Shaping a minibinder to a strand and a helix of HypA

A leucine in a β-strand of HypA, a bacterial nickel chaperone for hydrogenase maturation, offers a binder both a backbone for hydrogen bonding and a side chain for hydrophobic packing. The site extends along this strand and over a neighbouring helix.

The target sequence is: MHEYSFMQTIVTSILETLKQEQITAPVEEVVLRVGVLEVHSEAAARQAYELLVKGTPLEQARLNLSVFPPLLECPACSLAQAYDAGAHLHPQELAAGAVCPRCGAAARVSGGQGVGKLELVVADPEGPADV

The starting binder, 74 residues long, is: GINLDVDIIVRPYRPGERLLVIIIRYIIENGRRIPRILIEFLRASEVMRYIRDFVREIERNGYRYRIRYRDDSQ

Computed backbone of the complex, before any changes:
């Protein structure tokens, strides 16, 4: 449910862009990075996307999907790295922060939300020409 | 000559919240114009910084470019 609504927003934005900019060449690939807080898993996100693109110009495009984690930043020792919360990550865990794994000080955890990248690879319109 | 042709379109996504920033890059190579479309979901306060950073990146990579800008958000 959560990832379906998020993915619907993305698919709708792509389709509206193609229509409004009059891009009629086939889309060969959709490159999409999504924050870990938007989805239960990469597999769930892929499943939601596949349902949403059925019957659209995106149905045959390859989906290059990945999920990105939050960032842990330690103000005490300057450590910056991907935050590993194990199997579950809840918004309340972000607000609570974390313990720096290097020095034990309180560390800030942020990110892991929204769209990290959305790029479309469109077919070359100059294939065998009418000329 | 130009080896990168860029259209930047700013469009409303939801009234008063976010804008879509659509970047259509045409990489010009061996006489071909190859489109790549990047779509960003940005707050209005972030848009100009994002575009500036994008331009700095293509300059750093040595592109000879042309940019056409259209703001459909207003």
């Amino acid at each position: 449910m959560h990832e379906y609504s998020f993915m619907q927003t993305i698919v709708t934005s792509i389709l509206e862009t193609l229509k409004q900019e009059q891009i009629t060449a086939p889309v060969e690939e959709v490159v999409l990075r999504v924050g870990v807080l938007e989805v239960h898993s990469e597999a769930a996100a892929r499943q939601a996307y596949e349902l949403l693109v059925k019957g659209t110009p995106l149905e045959q495009a390859r989906l290059n999907l990945s999920v990105f984690p939050p960032l842990l930043e330690c103000p005490a020792c300057s450590l910056a790295q991907a935050y590993d919360a194990g199997a579950h990550l809840h918004p309340q865990e972000l607000a609570a922060g974390a313990v720096c794994p290097r020095c034990g000080a309180a560390a800030r955890v942020s990110g892991g939300q929204g769209v990290g990248k959305l790029e479309l690879v469109v077919a070359d319109p100059e294939g065998p020409a009418d000329v | 000559g130009i080896n990168l042709d860029v259209d930047i379109i700013v469009r409303p996504y939801r009234p008063g919240e976010r804008l879509l920033v659509i970047i259509i890059r045409y990489i010009i190579e061996n006489g071909r114009r190859i489109p790549r479309i990047l779509i960003e979901f940005l707050r209005a306060s972030e848009v100009m910084r994002y575009i500036r950073d994008f331009v700095r990146e293509i300059e750093r990579n040595g592109y000879r470019y042309r940019i056409r800008y259209r703001d459909d958000s207003q």

All structures and binding outcomes here come from prediction, and none is measured.

The binder's third strand pairs with the target through backbone hydrogen bonds from I37 to target L120 and from I39 to target L118. Its first and second strands meet the helix around target T17 and E21. Each trial modifies the reference, meaning the best design so far. Substitutions always belong to the binder.

Trial 1 is I9→Y/P35→I/I37→W/I39→Q. I9 rests against target E21 and P35 against target V122, while I37 and I39 pack among the target's I14, T17, I23, L118, L120 and V122. If these substitutions are applied, predicted binding falls steeply. No reliable pose emerges. Tryptophan may crowd the paired strands, and glutamine brings a polar amide to a hydrophobic patch, but their effects cannot be separated.

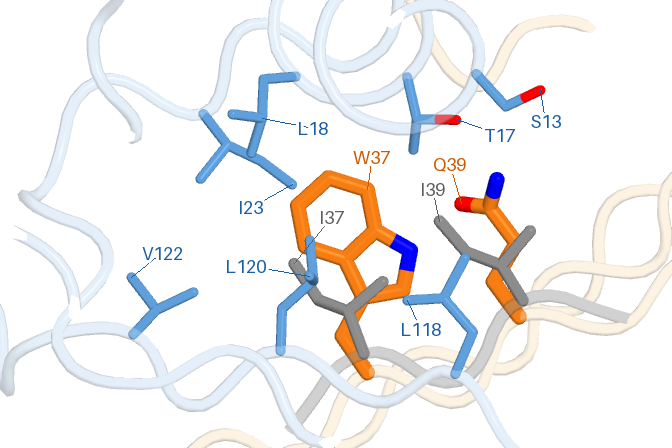
I37→W/I39→Q overlaid on the reference pose, with old side chains gray, new ones orange and target residues, including L118, L120 and V122, blue. Here and below, any dashes link polar atoms that lie close in one sampled model; only those that persist from model to model count as bonds in the text.

Trial 2 is I9→L/R11→F/R25→H/I37→V. Besides I9 and I37, it replaces R11, which hydrogen-bonds to target T17 and Q20, and R25, which forms a salt bridge with target E119. The mutant is expected to bind far less avidly than the reference. Its position on the target is uncertain. Weaker polar contacts and a shorter side chain at 37 may together be responsible.

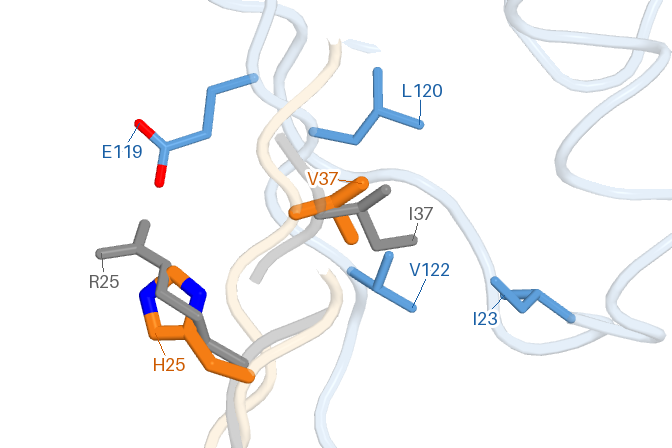
I37→V/R25→H overlaid on the reference pose, beside target I23, E119, L120 and V122.

Trial 3, I9→V/R11→M/Y13→E/I22→M, alters residues facing the helix, including Y13 against target T9 and I22 against target T17. The prediction is a regression from the reference. V9 still touches target E21, and both methionines reach target T17, but R11's hydrogen bonds are gone and E13 only grazes the helix. A new salt bridge from binder R68 to target E21 apparently fails to compensate.

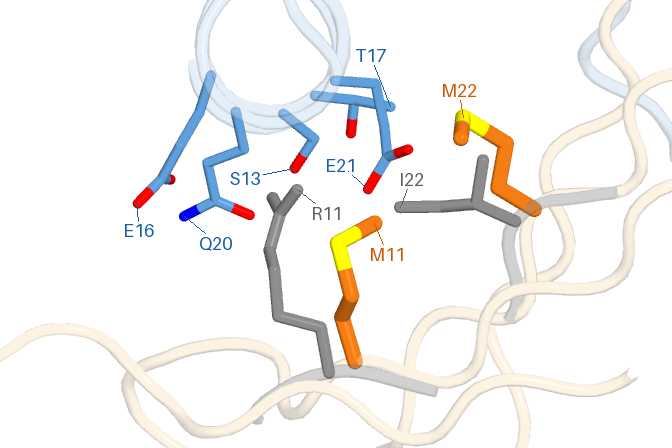
R11→M/I22→M beside target T17, Q20 and E21.

Trial 4, R11→S/P35→L/I37→N/I39→V, replaces the arginine on the helix and the residues lying against target V122, L120 and L118. It appears to impair binding severely in the model. No dependable complex forms. Asparagine is polar and a poor strand former, and valine is shorter than isoleucine, so the paired strand plausibly loses hydrophobic support.

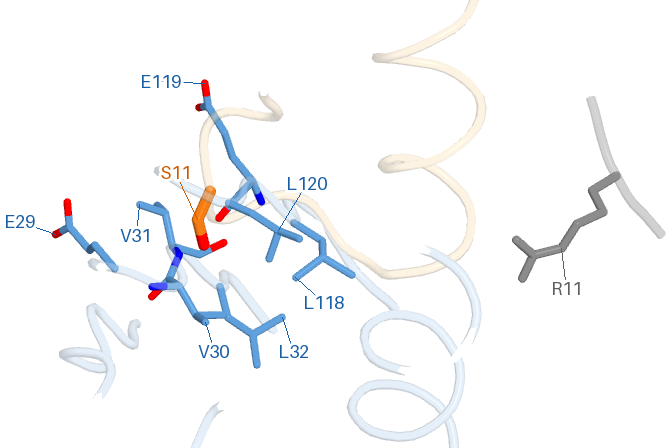
R11→S overlaid on the reference pose, with target residues including V30, L118 and L120.

Trial 5 is Y26→F/P35→R/R36→T. Y26 has no steady contact, P35 touches target V122, and R36 touches target V121. The variant probably binds more strongly, by prediction, and becomes the reference. R35 keeps the packing and adds a backbone hydrogen bond to target V122, T36 lies against target E119, and F26 brushes target D124. Proline lacks an amide hydrogen, so replacing it may extend the pairing, while threonine favors strands. No substitution is tested alone.

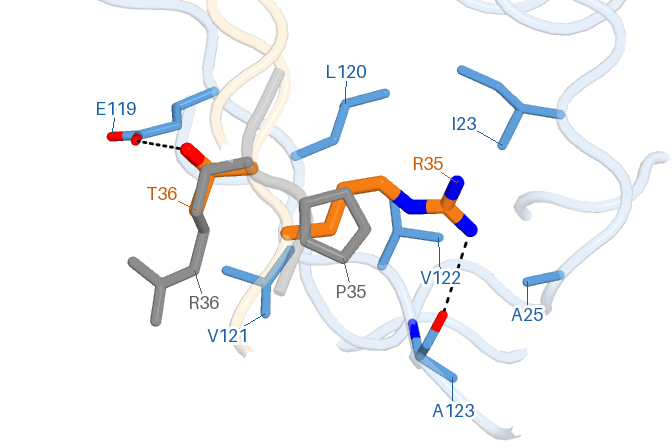
P35→R/R36→T beside target E119, V121 and V122.

Trial 6 is I27→E/I28→N/I58→L/D72→I, at positions that have no steady contact with the target. With these substitutions, computed binding goes up, and this design becomes the reference. The new residues make no steady contacts either, but the interface adjusts. Binder V21 and I23 take over from I22 and I24 against target T17 and E21, binder Y13 loosens from target T9, and binder R32 pairs with target E28. The benefit may be indirect, and the contacts do not identify its source.

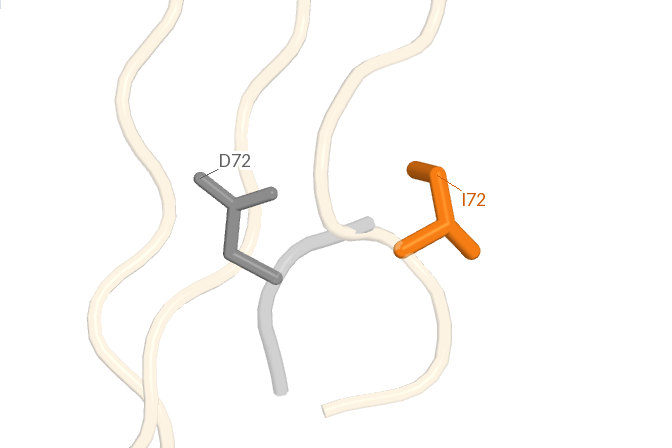
D72→I, with the old binder overlaid on the new pose and no target residue close enough to draw.

Trial 7 is D5→P/R25→K/R35→K. D5 is clear of the target, and R25 now touches target D124. R35 packs on the target's I23, V122 and D124, hydrogen-bonds to its V122 and A123 backbone, and forms a salt bridge with its D124. The mutant should bind much less avidly, according to the model. The pose shifts, K25 loses contact, and K35 touches only target V121. Both lysines preserve charge, so proline disrupting the first strand is one plausible cause.

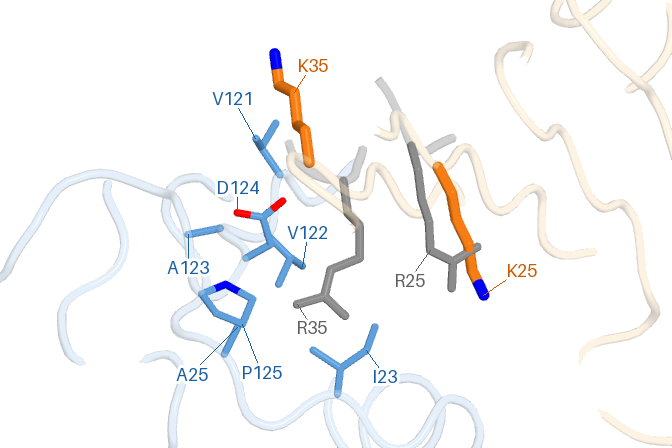
R35→K/R25→K near target V121, V122 and D124.

Trial 8 is D5→N/R11→I/V21→A/L38→I. D5 makes no contact, R11 hydrogen-bonds to target T17, V21 packs on that threonine, and L38 touches target E119. The predicted result is essentially no change, so the reference stays. I11 and A21 scarcely reach target T17, I38 keeps its contact, and binder I72 meets target Q20. R11's hydrogen bond therefore seems dispensable in this setting.

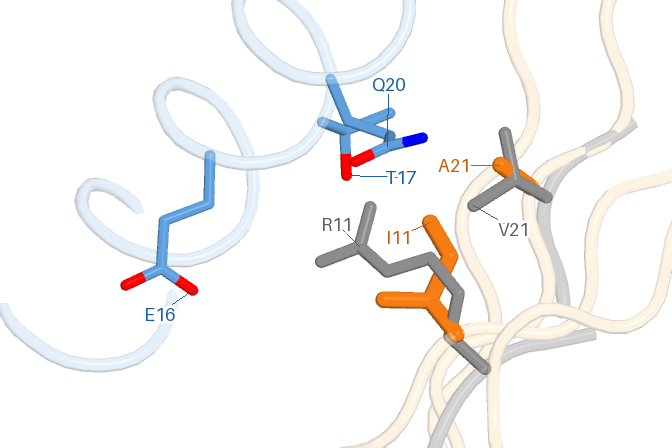
R11→I/V21→A beside target E16, T17 and Q20.

Trial 9, I9→Y/R35→G/R70→H, replaces R35 at the end of the target strand, along with I9 and R70, which respectively pack on and form a salt bridge with target E21. It appears to impair predicted binding greatly. The binder finds no convincing pose. Glycine has no side chain to pack and histidine is mostly uncharged, so both acidic sites, target D124 and E21, may lose partners.

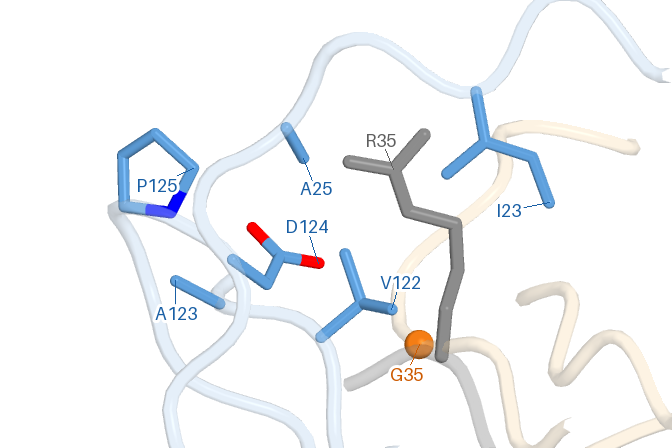
R35→G near target V122, A123 and D124.

Trial 10 is I34→S/T36→R/I39→F/R66→W. I34 skims target V121, V122 and D124, T36 touches target E119, I39 packs on target I14, T17 and L118, and R66 makes no contact. The variant probably binds about as strongly as the reference in the model and is not adopted. R36 forms a salt bridge with target E119, and F39 keeps the backbone bond and packing while also reaching target L120. The patch seems to accept a larger hydrophobe. Binder R33 loses its backbone bond to target D124, possibly offsetting these gains.

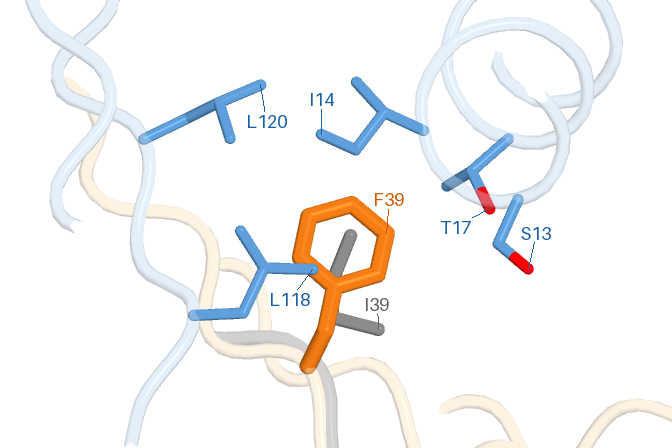
I39→F among target I14, T17, L118 and L120.

Trial 11, I9→T/R25→F/R32→I, replaces residues that meet target E21, D124 and E28, respectively, the last through a salt bridge. If it is applied, predicted binding drops sharply. No trustworthy pose results. Exchanging two arginines for hydrophobes may make the binder a poorer match for this acidic surface, although T9 could also contribute.

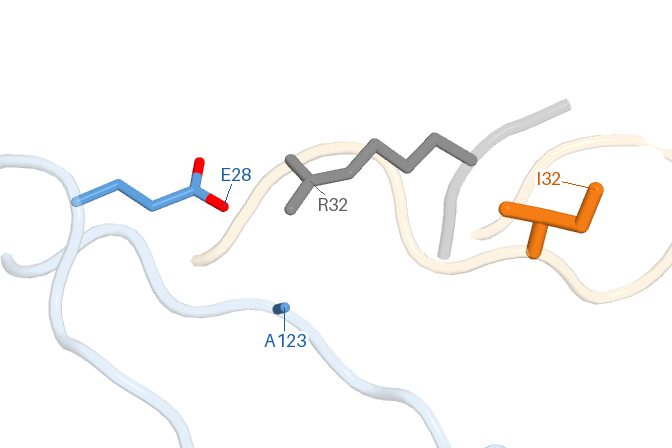
R32→I overlaid on the reference pose, near target E28 and A123.

Trial 12 is D5→S/R35→K/T36→E. D5 lies off the interface, R35 engages target V122 through D124, and T36 touches target E119. The mutant is expected to bind much as the reference does and is not retained. K35 keeps the packing, the backbone bond to target V122 and the salt bridge with target D124, which binder R25 also bridges. E36 is tolerated despite the like charge of target E119. Lysine can evidently serve at 35, which directs suspicion in trial 7 toward D5→P or R25→K.

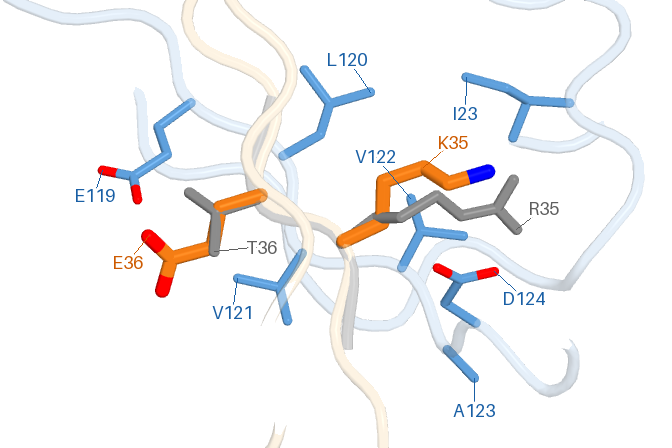
R35→K/T36→E beside target E119, V122 and D124.

Trial 13, R11→Y/V21→T/L38→N, alters the hydrogen bond and packing at target T17 and the contact with target E119. The prediction shows no real change, and the reference stands. Y11 packs on target Q20 and E21 and hydrogen-bonds to the latter, T21 barely reaches target T17, and N38 still touches target E119. These positions seem to accept varied chemistry.

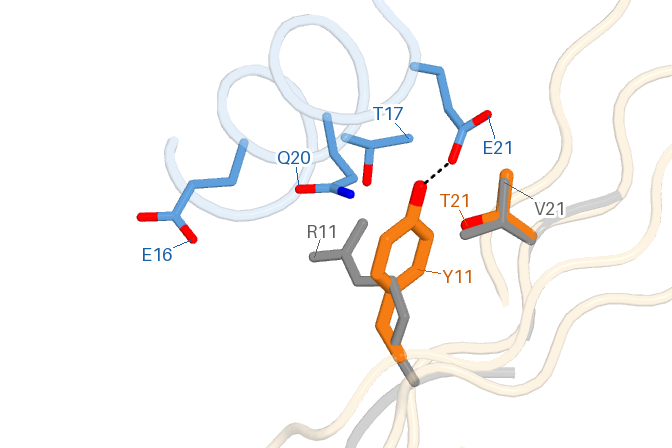
R11→Y/V21→T beside target T17, Q20 and E21.

Trial 14 is Y13→E/R35→K/R70→Y. Y13 lightly touches target T9 and S13, while R35 and R70 form salt bridges with target D124 and E21. The combination appears to impair modelled binding severely. The binder cannot be placed with confidence. Since K35 is tolerated in trial 12, the likelier causes are the lost salt bridge at 70 and the added negative charge at 13.

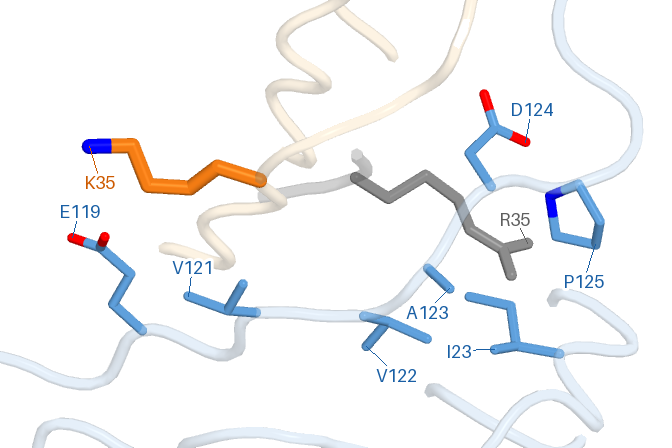
R35→K overlaid on the reference pose, near target V122, A123 and D124.

Trial 15, I9→E/R35→D/R66→I, replaces the isoleucine against target E21, the arginine paired with target D124 and an arginine off the interface. The variant probably binds far less strongly, as computed. The pose shifts, E9 sits close to target E21, and D35 only grazes target V121 and V122. Charge repulsion at both acidic sites is a reasonable explanation.

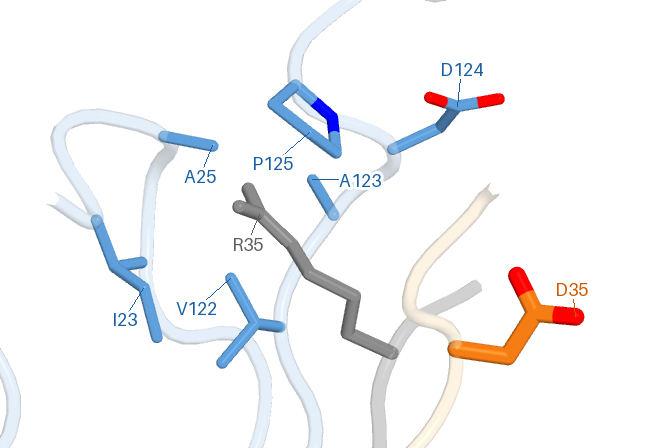
R35→D near target V122, A123 and D124.

Trial 16 is L19→F/R35→L/F41→G. L19 brushes target S13 and T17, R35 engages target V122 through D124, and F41 packs on target S13, V115 and L118. With these substitutions, predicted binding goes down a long way. No credible pose remains. Leucine cannot form the salt bridge and glycine removes the aromatic packing, which may loosen both ends of the paired strand.

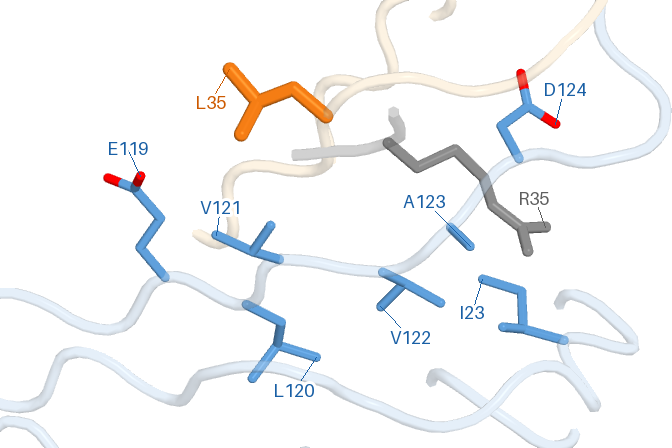
R35→L overlaid on the reference pose, near target I23, V122 and D124.

Trial 17, R33→G/T36→P/I37→V/I39→A, changes residues whose backbones bond to target D124, L120 and L118, plus T36 beside target E119. The mutant is expected to bind far less avidly. Its pose is unresolved. Glycine and proline tend to destabilize strands, and the smaller side chains at 37 and 39 would cover less hydrophobic surface, so pairing and packing may fail together.

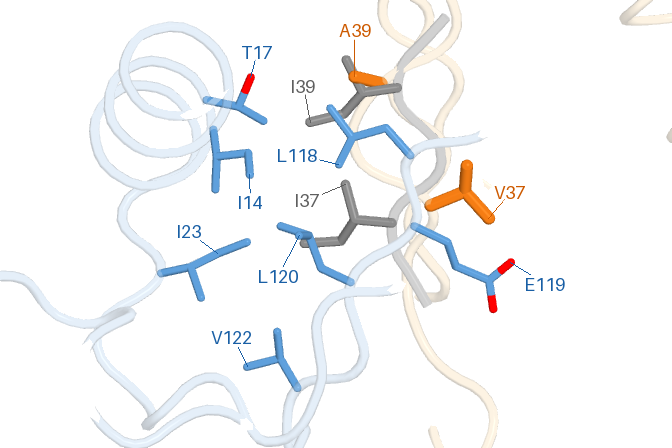
I37→V/I39→A overlaid on the reference pose, beside target I14, T17, L118 and L120.

The best design overall is that of trial 6, carrying Y26→F/P35→R/R36→T and I27→E/I28→N/I58→L/D72→I. Its modelled interface is confident, and its predicted binding is far better than that of the starting binder.

Its sequence is: GINLDVDIIVRPYRPGERLLVIIIRFENENGRRIRTILIEFLRASEVMRYIRDFVRELERNGYRYRIRYRDISQ

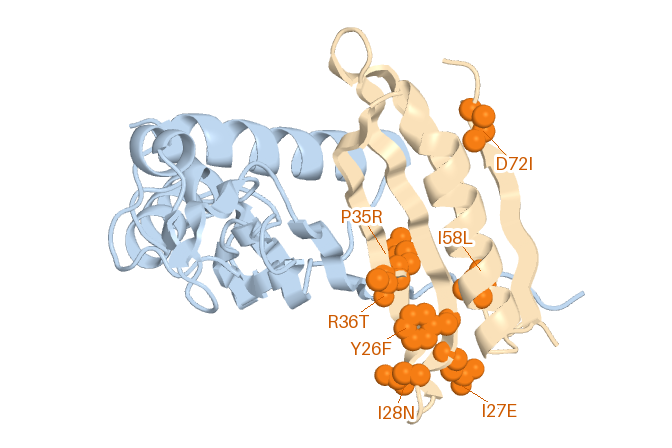
The final complex, with the target pale blue, the binder pale orange and side chains that differ from the start as orange spheres.

The predictions favor a binder strand that pairs with target L118, L120, V122 and D124 through the backbones of binder residues 39, 37, 35 and 33. They favor isoleucine at 37, a large hydrophobe such as isoleucine or phenylalanine at 39, and phenylalanine at 41 to cover the surface around target I14, V115, L118 and L120. Position 35 suits a long cation, arginine or lysine, that packs on target V122 and reaches target D124. Binder R25, R32 and R70 complement target D124, E28 and E21, with binder I9 also resting on that last glutamate. Binder positions 11, 21, 36 and 38 are more permissive.

Because substitutions always come in groups, the cautions are inferences. The predictions disfavor proline or glycine in the interface strands, small or polar residues at 37 and 39, acidic residues at 9 and 35, and removal of the positive charges facing target E21 and D124.